Mutations in a minibinder against a bacterial CBS domain-containing protein

The binder covers a mostly helical surface of a bacterial CBS domain-containing protein, where a tryptophan and several aliphatic side chains lie among charged residues and short loops. Every structure and binding effect described here is predicted by computation, not measured.

Target sequence: MRIADILRKKGSHVITIQPQKTVWDAIQTLNEHKIGAAVVTDADGRVVGIISERDILQAAAKQRESIKDLSIADIMTTDLIIGVADDRLDYVMGVMTQNRIRHLPVMEKEELVGIVSIGDVVNANVQQTEFENRRLKDYIHGVTR

Starting binder, 70 residues: EDKEKFNILIDALFIIYEYFKKHGYYNEENISEVFVEVQEKEGLSEEALELIKQFPKFFSSLLKLAFEQQ

Predicted structure:
Amino acid sequence: MRIADILRKKGSHVITIQPQKTVWDAIQTLNEHKIGAAVVTDADGRVVGIISERDILQAAAKQRESIKDLSIADIMTTDLIIGVADDRLDYVMGVMTQNRIRHLPVMEKEELVGIVSIGDVVNANVQQTEFENRRLKDYIHGVTR
Amino acid sequence: EDKEKFNILIDALFIIYEYFKKHGYYNEENISEVFVEVQEKEGLSEEALELIKQFPKFFSSLLKLAFEQQ
Repeated sequence: MRIADILRKKGSHVITIQPQKTVWDAIQTLNEHKIGAAVVTDADGRVVGIISERDILQAAAKQRESIKDLSIADIMTTDLIIGVADDRLDYVMGVMTQNRIRHLPVMEKEELVGIVSIGDVVNANVQQTEFENRRLKDYIHGVTR
Repeated sequence: EDKEKFNILIDALFIIYEYFKKHGYYNEENISEVFVEVQEKEGLSEEALELIKQFPKFFSSLLKLAFEQQ
């Protein structure tokens, strides 16, 4: 399976937000769209970060009294690893776990086409493994039925 | 105003986060009971509870994250 397979199931709508917006704006956007992270893009549409619920929680824990004055740029994740739609999920899972990346922006020819979470990748791999395991069980039991 | 709502929401986030951090207890199936318990023991305002209800997915995610950080 490849990243493209996840994006096909999730759809192509990508939620973005600008880095100068407030943390309050981020909370509202994440809650409205029922998502755990959004891609941060500048005015030119270039990917400059990812803002997540984890970023907000960590900022609130460390900078509680100042977090209300912060922008998304102040707390977003900027050490990005970029995926492409043709990347294999087993490779992506390895990269994400090794680098402790929880969200991966997906680009195609310099265009943002999606975002995948480590949960998306893990869930897709579990479903693939369960499907293959079920086929093995059916083959074994079907021979003996 | 938005600043006041932000302060109330962030204070509520901190109170709930510290509550679960201290008690090590979490149950997604009984989130309503958890909020009542936190209100009674930690003094969450009714305004804070109303804001929490406006952000149900965000707060559910925060509860999960708080336990994952243990």

The binder's first helix lies against target Trp24, Ile27 and Arg64, and its fourth runs past target Glu53 and Arg54. Each mutant is made from, and compared with, the template: the best design so far.

Mutant 1. With tryptophan in place of Phe58 and tyrosine in place of Leu62, the design ranks far worse. In the fourth helix, Phe58 rests against target Ile27, Glu53 and Ile56, while Leu62 only grazes target Glu53 and Leu57. The mutant yields no reliable binding arrangement. Two enlarged side chains a turn apart may crowd this face, though their effects cannot be separated.

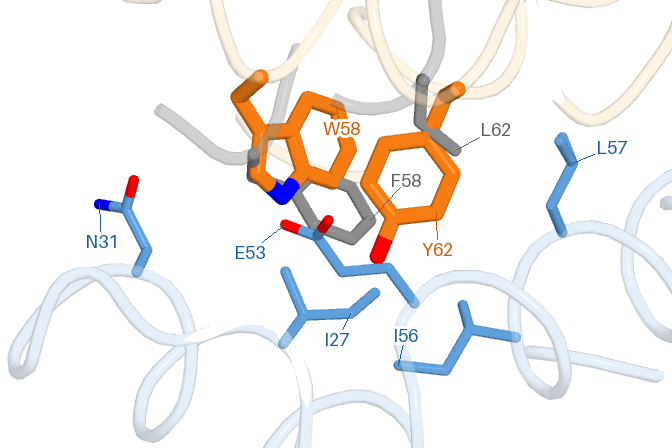
Tryptophan for Phe58 and tyrosine for Leu62 near target Ile27, Glu53, Ile56 and Leu57, with old side chains gray, new ones orange and target residues blue. Dashes in these pictures mark polar contacts in a single prediction; the text follows the consensus of the predictions, so the two can differ.

Mutant 2. Tyrosine in place of Phe55 comes out behind in the prediction. This loop phenylalanine lies against target Trp24, Ile27, Gln28 and Asn31, and with tyrosine the binder cannot be placed with confidence. Only a hydroxyl is added, which suggests that the site has little room or tolerance for a polar tip.

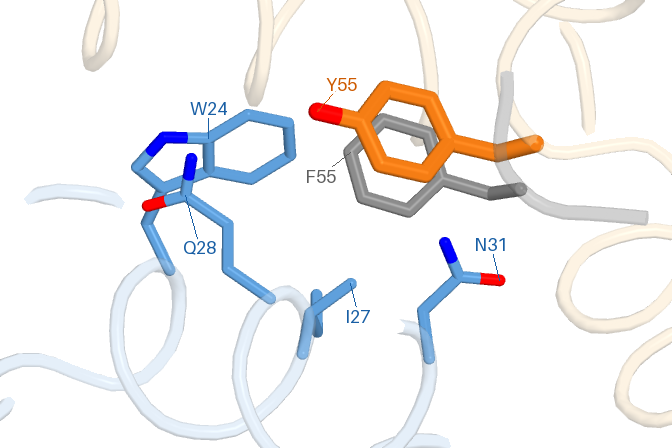
Tyrosine for Phe55 beside target Trp24, Ile27, Gln28 and Asn31.

Mutant 3. Glutamate in place of Asp2, with arginine in place of Lys57, ranks better and becomes the template. In the first helix, Asp2 merely touches target Trp24, whereas the longer glutamate hydrogen-bonds to it. In the fourth, arginine keeps the lysine's contact with target Lys34, and adds packing and a backbone hydrogen bond at target Ile35 and a salt bridge to target Glu53. Its broad guanidinium group can serve several partners at once. Binder Glu68 also gains a salt bridge to target Arg102. Either mutation could account for the gain.

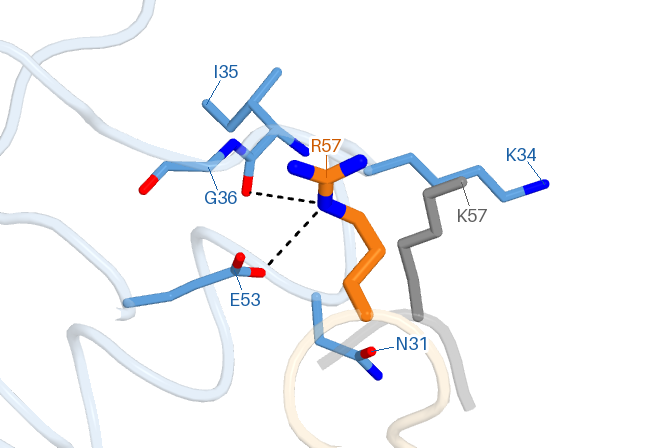
Arginine for Lys57 near target Lys34, Ile35 and Glu53.

Mutant 4. For glutamine in place of Pro56 and alanine in place of Leu65, both in the fourth helix, the predicted effect is strongly negative. Position 56 only brushes target Asn31 either way. Leu65 sits against target Leu57 and Gln58, which alanine is too short to reach, and binder Glu68 loses its salt bridge to target Arg54. The lost packing is the likelier cause, though removing proline could also alter the start of the helix.

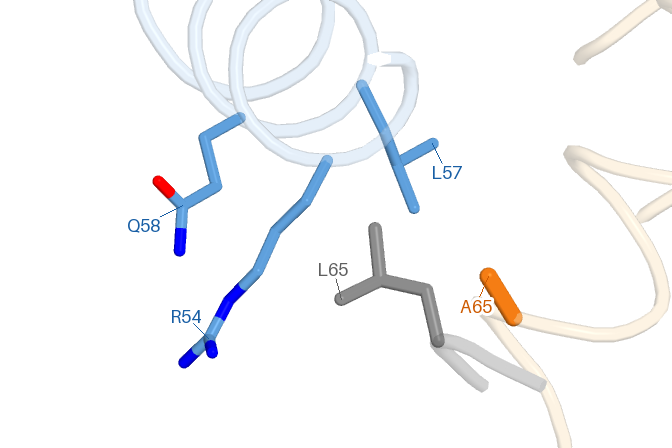
Alanine for Leu65 near target Arg54, Leu57 and Gln58.

Mutant 5. Leucine in place of Phe58 is expected to give a stronger binder and is carried forward. The ring contacts target Ile27, Leu30, Glu53, Ile56 and Leu57; leucine keeps Ile27, Glu53 and Leu57, while binder Leu9 comes against target Trp24. The gain belongs to this mutation alone, despite its smaller footprint. Leucine's shape may let the helices settle more comfortably on the target.

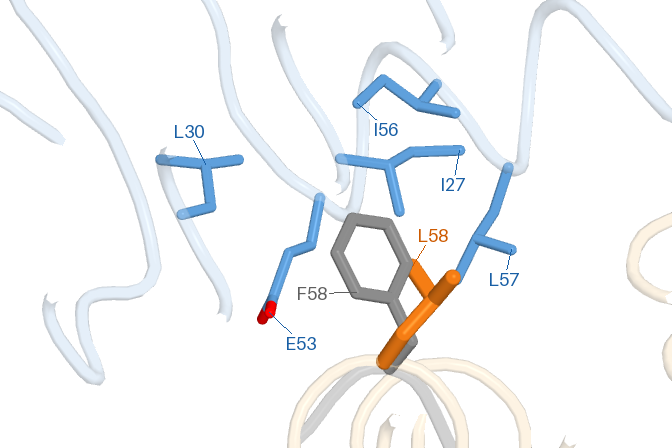
Leucine for Phe58 among target Ile27, Leu30, Glu53, Ile56 and Leu57.

Mutant 6. The design with valine in place of Phe6 and methionine in place of Arg57 ranks worse. From the first helix, Phe6 spans target Val23, Trp24, Ile27, Ile67 and Lys68, but valine reaches only Trp24 and Lys68. Methionine still lies against target Lys34 and Ile35, yet cannot make arginine's backbone hydrogen bond or its salt bridge to target Glu53. Both losses plausibly matter.

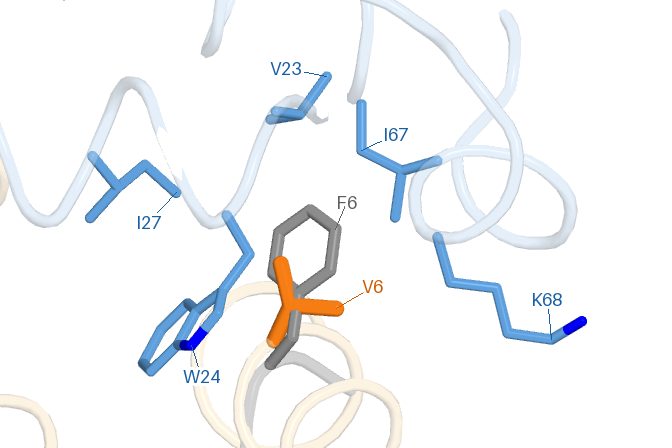
Valine for Phe6 near target Val23, Trp24, Ile27, Ile67 and Lys68.

Mutant 7. Glutamine in place of Asn7 and Glu68, with tryptophan in place of Phe14 and Leu62, comes out behind in the prediction. Gln7 loosens the asparagine's contact with target Lys68. Trp14 keeps target Ala61 and Arg64 but loses Leu57 and Ala60, and Trp62 touches target Leu57 just as leucine does. Neutral Gln68 gives up the salt bridges to target Arg54 and Arg102, the clearest chemical loss, although its share is unknown.

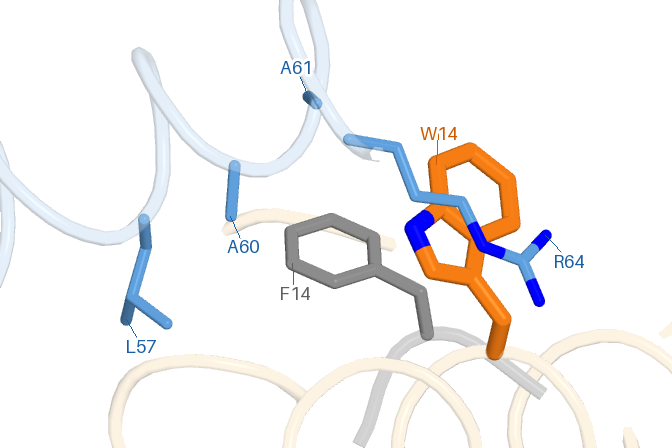
Tryptophan for Phe14 near target Leu57, Ala60, Ala61 and Arg64.

Mutant 8. A much weaker binder is expected from glutamine in place of Glu2, glutamate in place of Ile10, valine in place of Leu58 and tyrosine in place of Glu68. No dependable complex emerges, so only the old contacts offer clues. Ile10 rests on target Ala60 and Arg64, where a carboxylate could be costly to bury. Valine shortens the side chain facing target Ile27 and Leu57, tyrosine lacks the charge that pairs with target Arg54 and Arg102, and glutamine may alter the hydrogen bond to target Trp24.

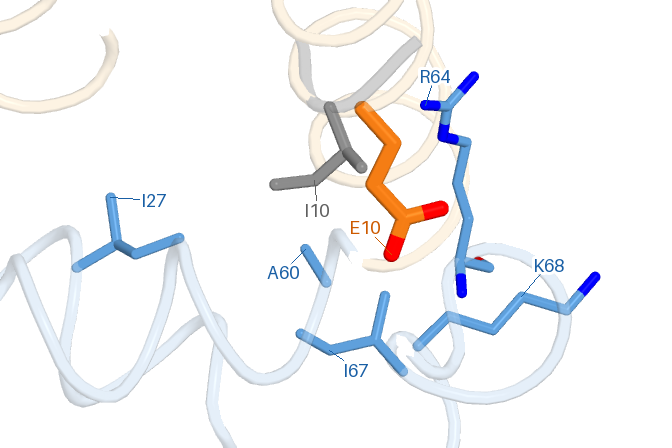
Glutamate for Ile10, laid onto the template's pose, near target Ala60, Arg64, Ile67 and Lys68.

Mutant 9. Serine in place of Glu1, tyrosine in place of Phe14, alanine in place of Ile31 and phenylalanine in place of Leu65 together come out ahead in the prediction, and all enter the template. Binder positions 1 and 31 make no lasting target contact. Tyr14 keeps target Ala61 and Arg64 while giving up Leu57 and Ala60. Leu65 by now only skims target Arg54, Leu57 and Gln58, whereas the broader phenylalanine settles against them. That is an attractive explanation, but it is not isolated, and the first helix also gains contacts with target Ile27 and Lys68.

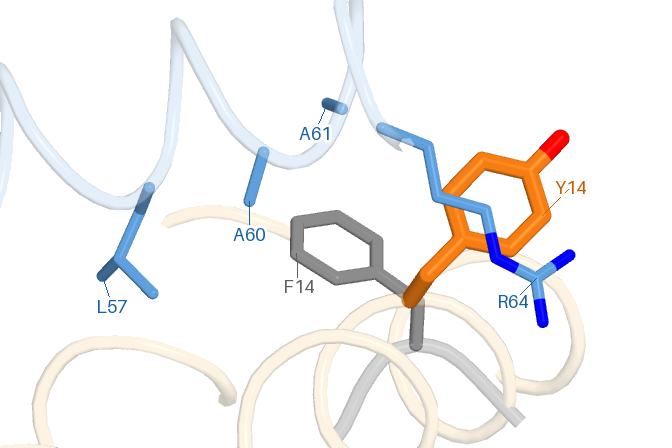
Tyrosine for Phe14 near target Leu57, Ala60, Ala61 and Arg64.

Mutant 10. Tyrosine in place of Leu62, with serine in place of Glu68, ranks far worse. Tyrosine keeps leucine's contact with target Leu57 and adds nothing. Serine, short and uncharged, loses the salt bridges to target Arg54 and Arg102. Those bridges look valuable, but an unwelcome ring at position 62 would fit the results too.

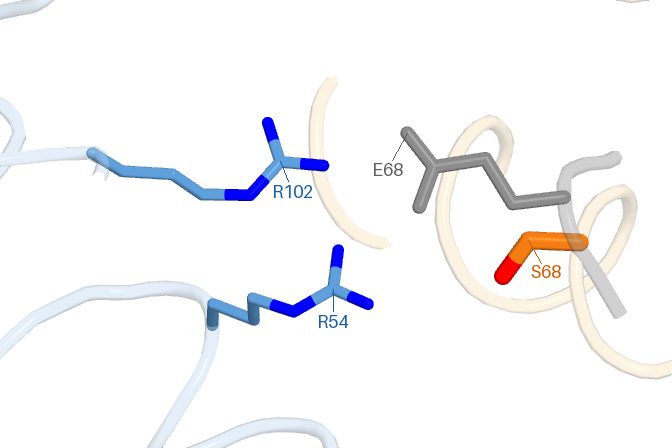
Serine for Glu68 near target Arg54 and Arg102.

Mutant 11. The predicted effect of isoleucine in place of Phe20 and leucine in place of Phe35 is positive, and both are kept. These positions, in the binder's first and second helices, have no stable contact with the target before or after. The interface contacts do not explain the gain; packing within the binder is one possibility.

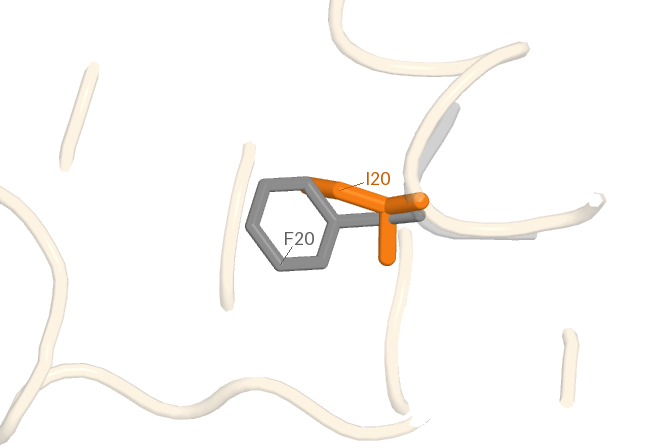
Isoleucine for Phe20, with no target residue close enough to draw.

Mutant 12. Isoleucine in place of Phe6 is expected to make a weaker binder. It retains target Val23, Trp24 and Lys68 but misses Ile27 and Ile67, and binder Lys3 loses a salt bridge to target Asp69. Hydrophobicity alone seems insufficient without the ring's reach.

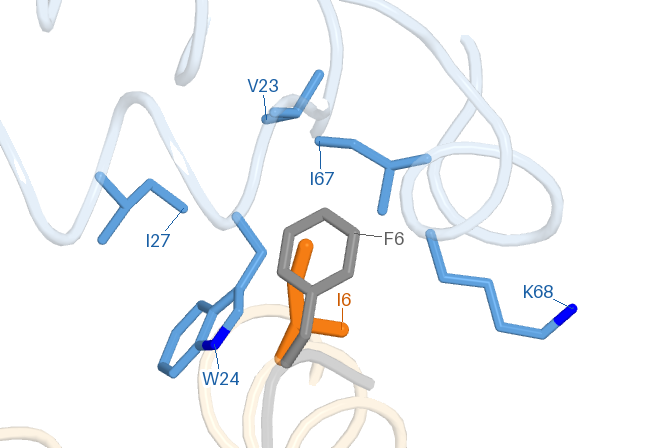
Isoleucine for Phe6 near target Val23, Trp24, Ile27, Ile67 and Lys68.

Mutant 13. With glycine in place of Leu13, the design falls far behind in the prediction. The leucine has only a marginal contact with target Leu57, and glycine has none. Contacts shift along the first helix, with Phe6 losing target Val23 and Lys68. Glycine is flexible and leaves a gap, so it probably unsettles the helix that presents these side chains.

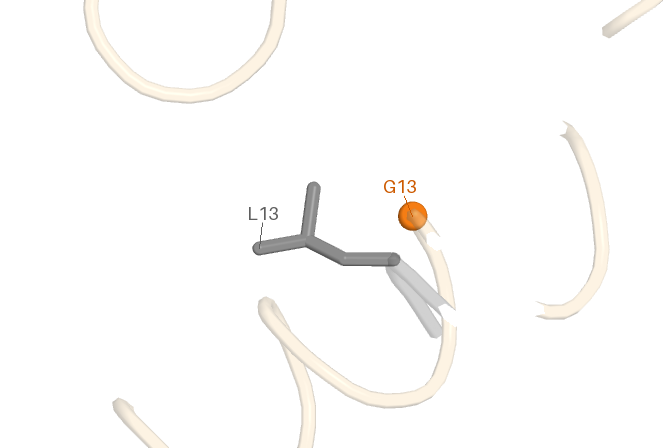
Glycine for Leu13, with the old binder laid onto the new pose and no target residue close enough to draw.

Mutant 14. Phenylalanine in place of Leu63 and glutamate in place of Lys64 leave the ranking about the same, and the template stays. Neither position in the fourth helix engages the target consistently, before or after, which may be why added bulk and a reversed charge are tolerated together.

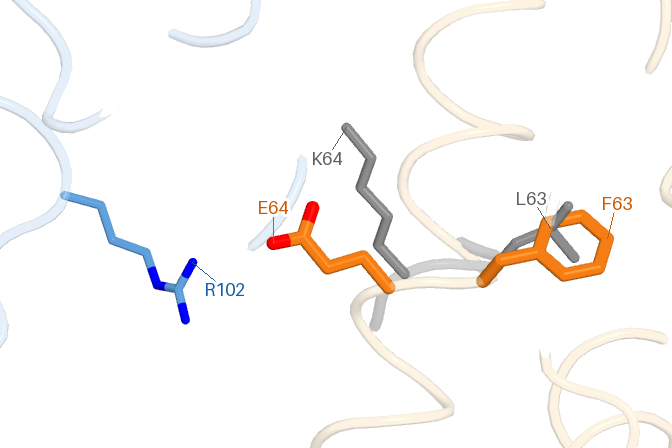
Phenylalanine for Leu63 and glutamate for Lys64, with target Arg102.

Mutant 15. Leucine in place of Phe6 has a negative predicted effect. It keeps target Trp24 and Lys68 but loses Val23, Ile27 and Ile67. Binder Glu2 also loses its hydrogen bond to target Trp24 and approaches the like-charged target Asp25. Valine, isoleucine and leucine all miss target Ile27 and Ile67, which points to a need for the ring's size.

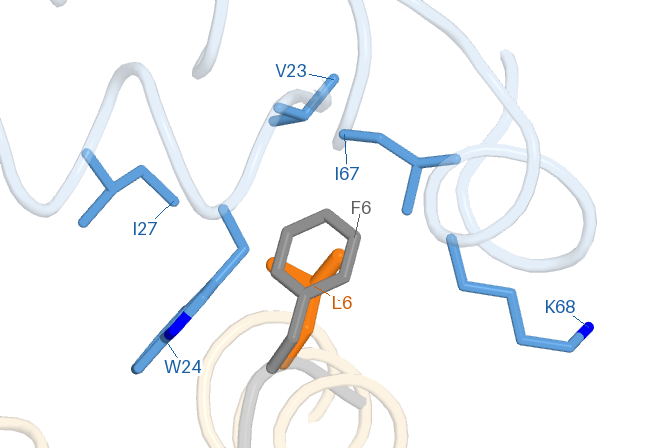
Leucine for Phe6 near target Val23, Trp24, Ile27, Ile67 and Lys68.

Mutant 16. Alanine in place of Asp11, methionine in place of Leu58, aspartate in place of Ser61 and isoleucine in place of Phe65 rank far worse as a set. The complex is too uncertain to show new contacts. Asp11, though close to target Glu65, forms salt bridges to target Arg64 and Lys68 that alanine cannot. Ser61 hydrogen-bonds to target Glu53, which would probably repel an aspartate. The other mutations reshape side chains that rest on target Leu57. No single cause can be picked out.

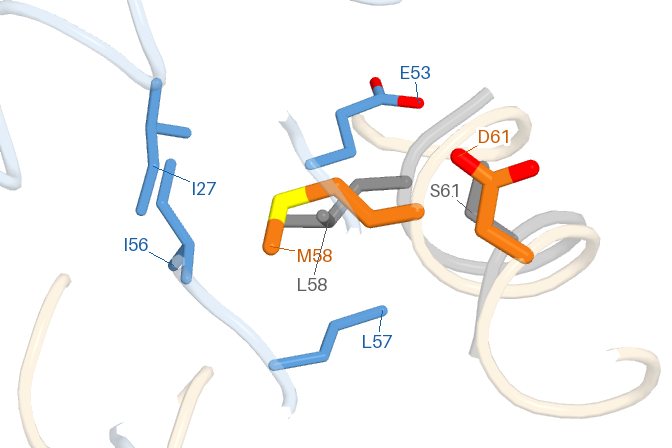
Methionine for Leu58 and aspartate for Ser61 near target Ile27, Glu53, Ile56 and Leu57.

Mutant 17. Lysine in place of Glu2, Phe55 and Arg57, with valine in place of Ile15, is expected to give a much weaker binder. The binder sits differently, and none of the new lysines holds a contact. Gone are the hydrogen bond to target Trp24, the ring against target Trp24, Ile27 and Asn31, and the arginine's bonds to target Ile35 and Glu53. Position 15 trades a faint contact with target Arg64 for one with Arg100. Like tyrosine, lysine at 55 brings polarity to a largely nonpolar site, which may contribute.

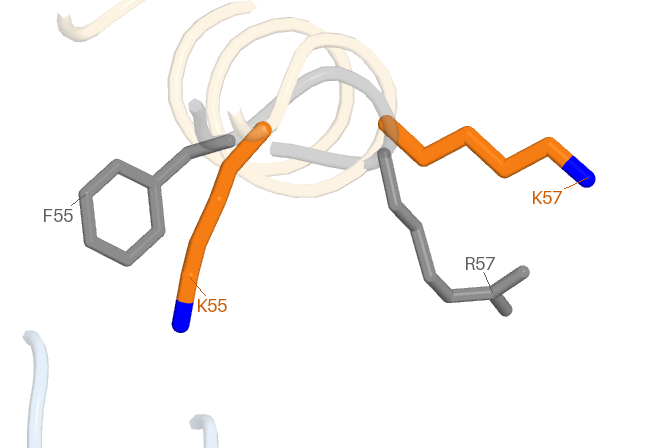
Lysines for Phe55 and Arg57, with the old binder laid onto the new pose and no target residue close enough to draw.

The best design is mutant 11, which ranks far better than the start and has a confidently predicted interface. It carries Ser1, Glu2, Tyr14, Ile20, Ala31, Leu35, Arg57, Leu58 and Phe65.

Final binder: SEKEKFNILIDALYIIYEYIKKHGYYNEENASEVLVEVQEKEGLSEEALELIKQFPRLFSSLLKFAFEQQ

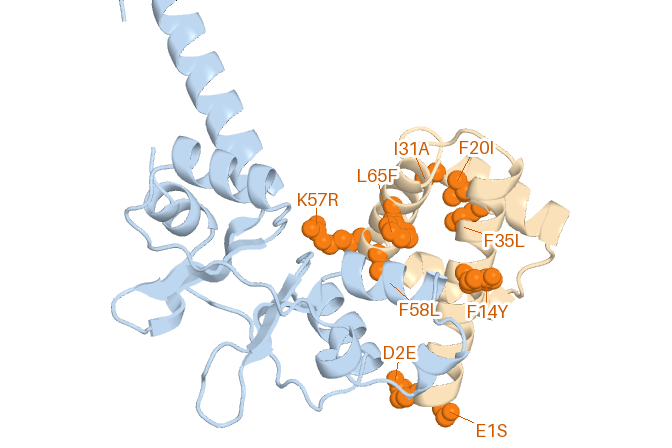
The final complex, with the target pale blue, the binder pale orange and side chains that differ from the start as orange spheres.

Against this target, the predictions favor closely fitted hydrophobic side chains around target Trp24, Ile27 and Leu57. Single mutations support phenylalanine at binder positions 6 and 55, leucine at 58, and keeping Leu13 under the first helix's contacts. Grouped mutations suggest, less firmly, a hydrophobic side chain at 10 and a large one such as phenylalanine at 65.

Around that core, the predictions favor complementary polar groups, again on evidence from combined mutations: Glu2 for target Trp24, Asp11 for target Arg64 and Lys68, Arg57 and Ser61 for target Glu53, and Glu68 for target Arg54 and Arg102. They argue against smaller aliphatic residues at 6, glycine at 13 and polar groups at 55. Aromatics at 62, an acid at 10 or 61, and loss of the charge at 68 appear only in mutants that rank worse, and are best avoided until tested alone.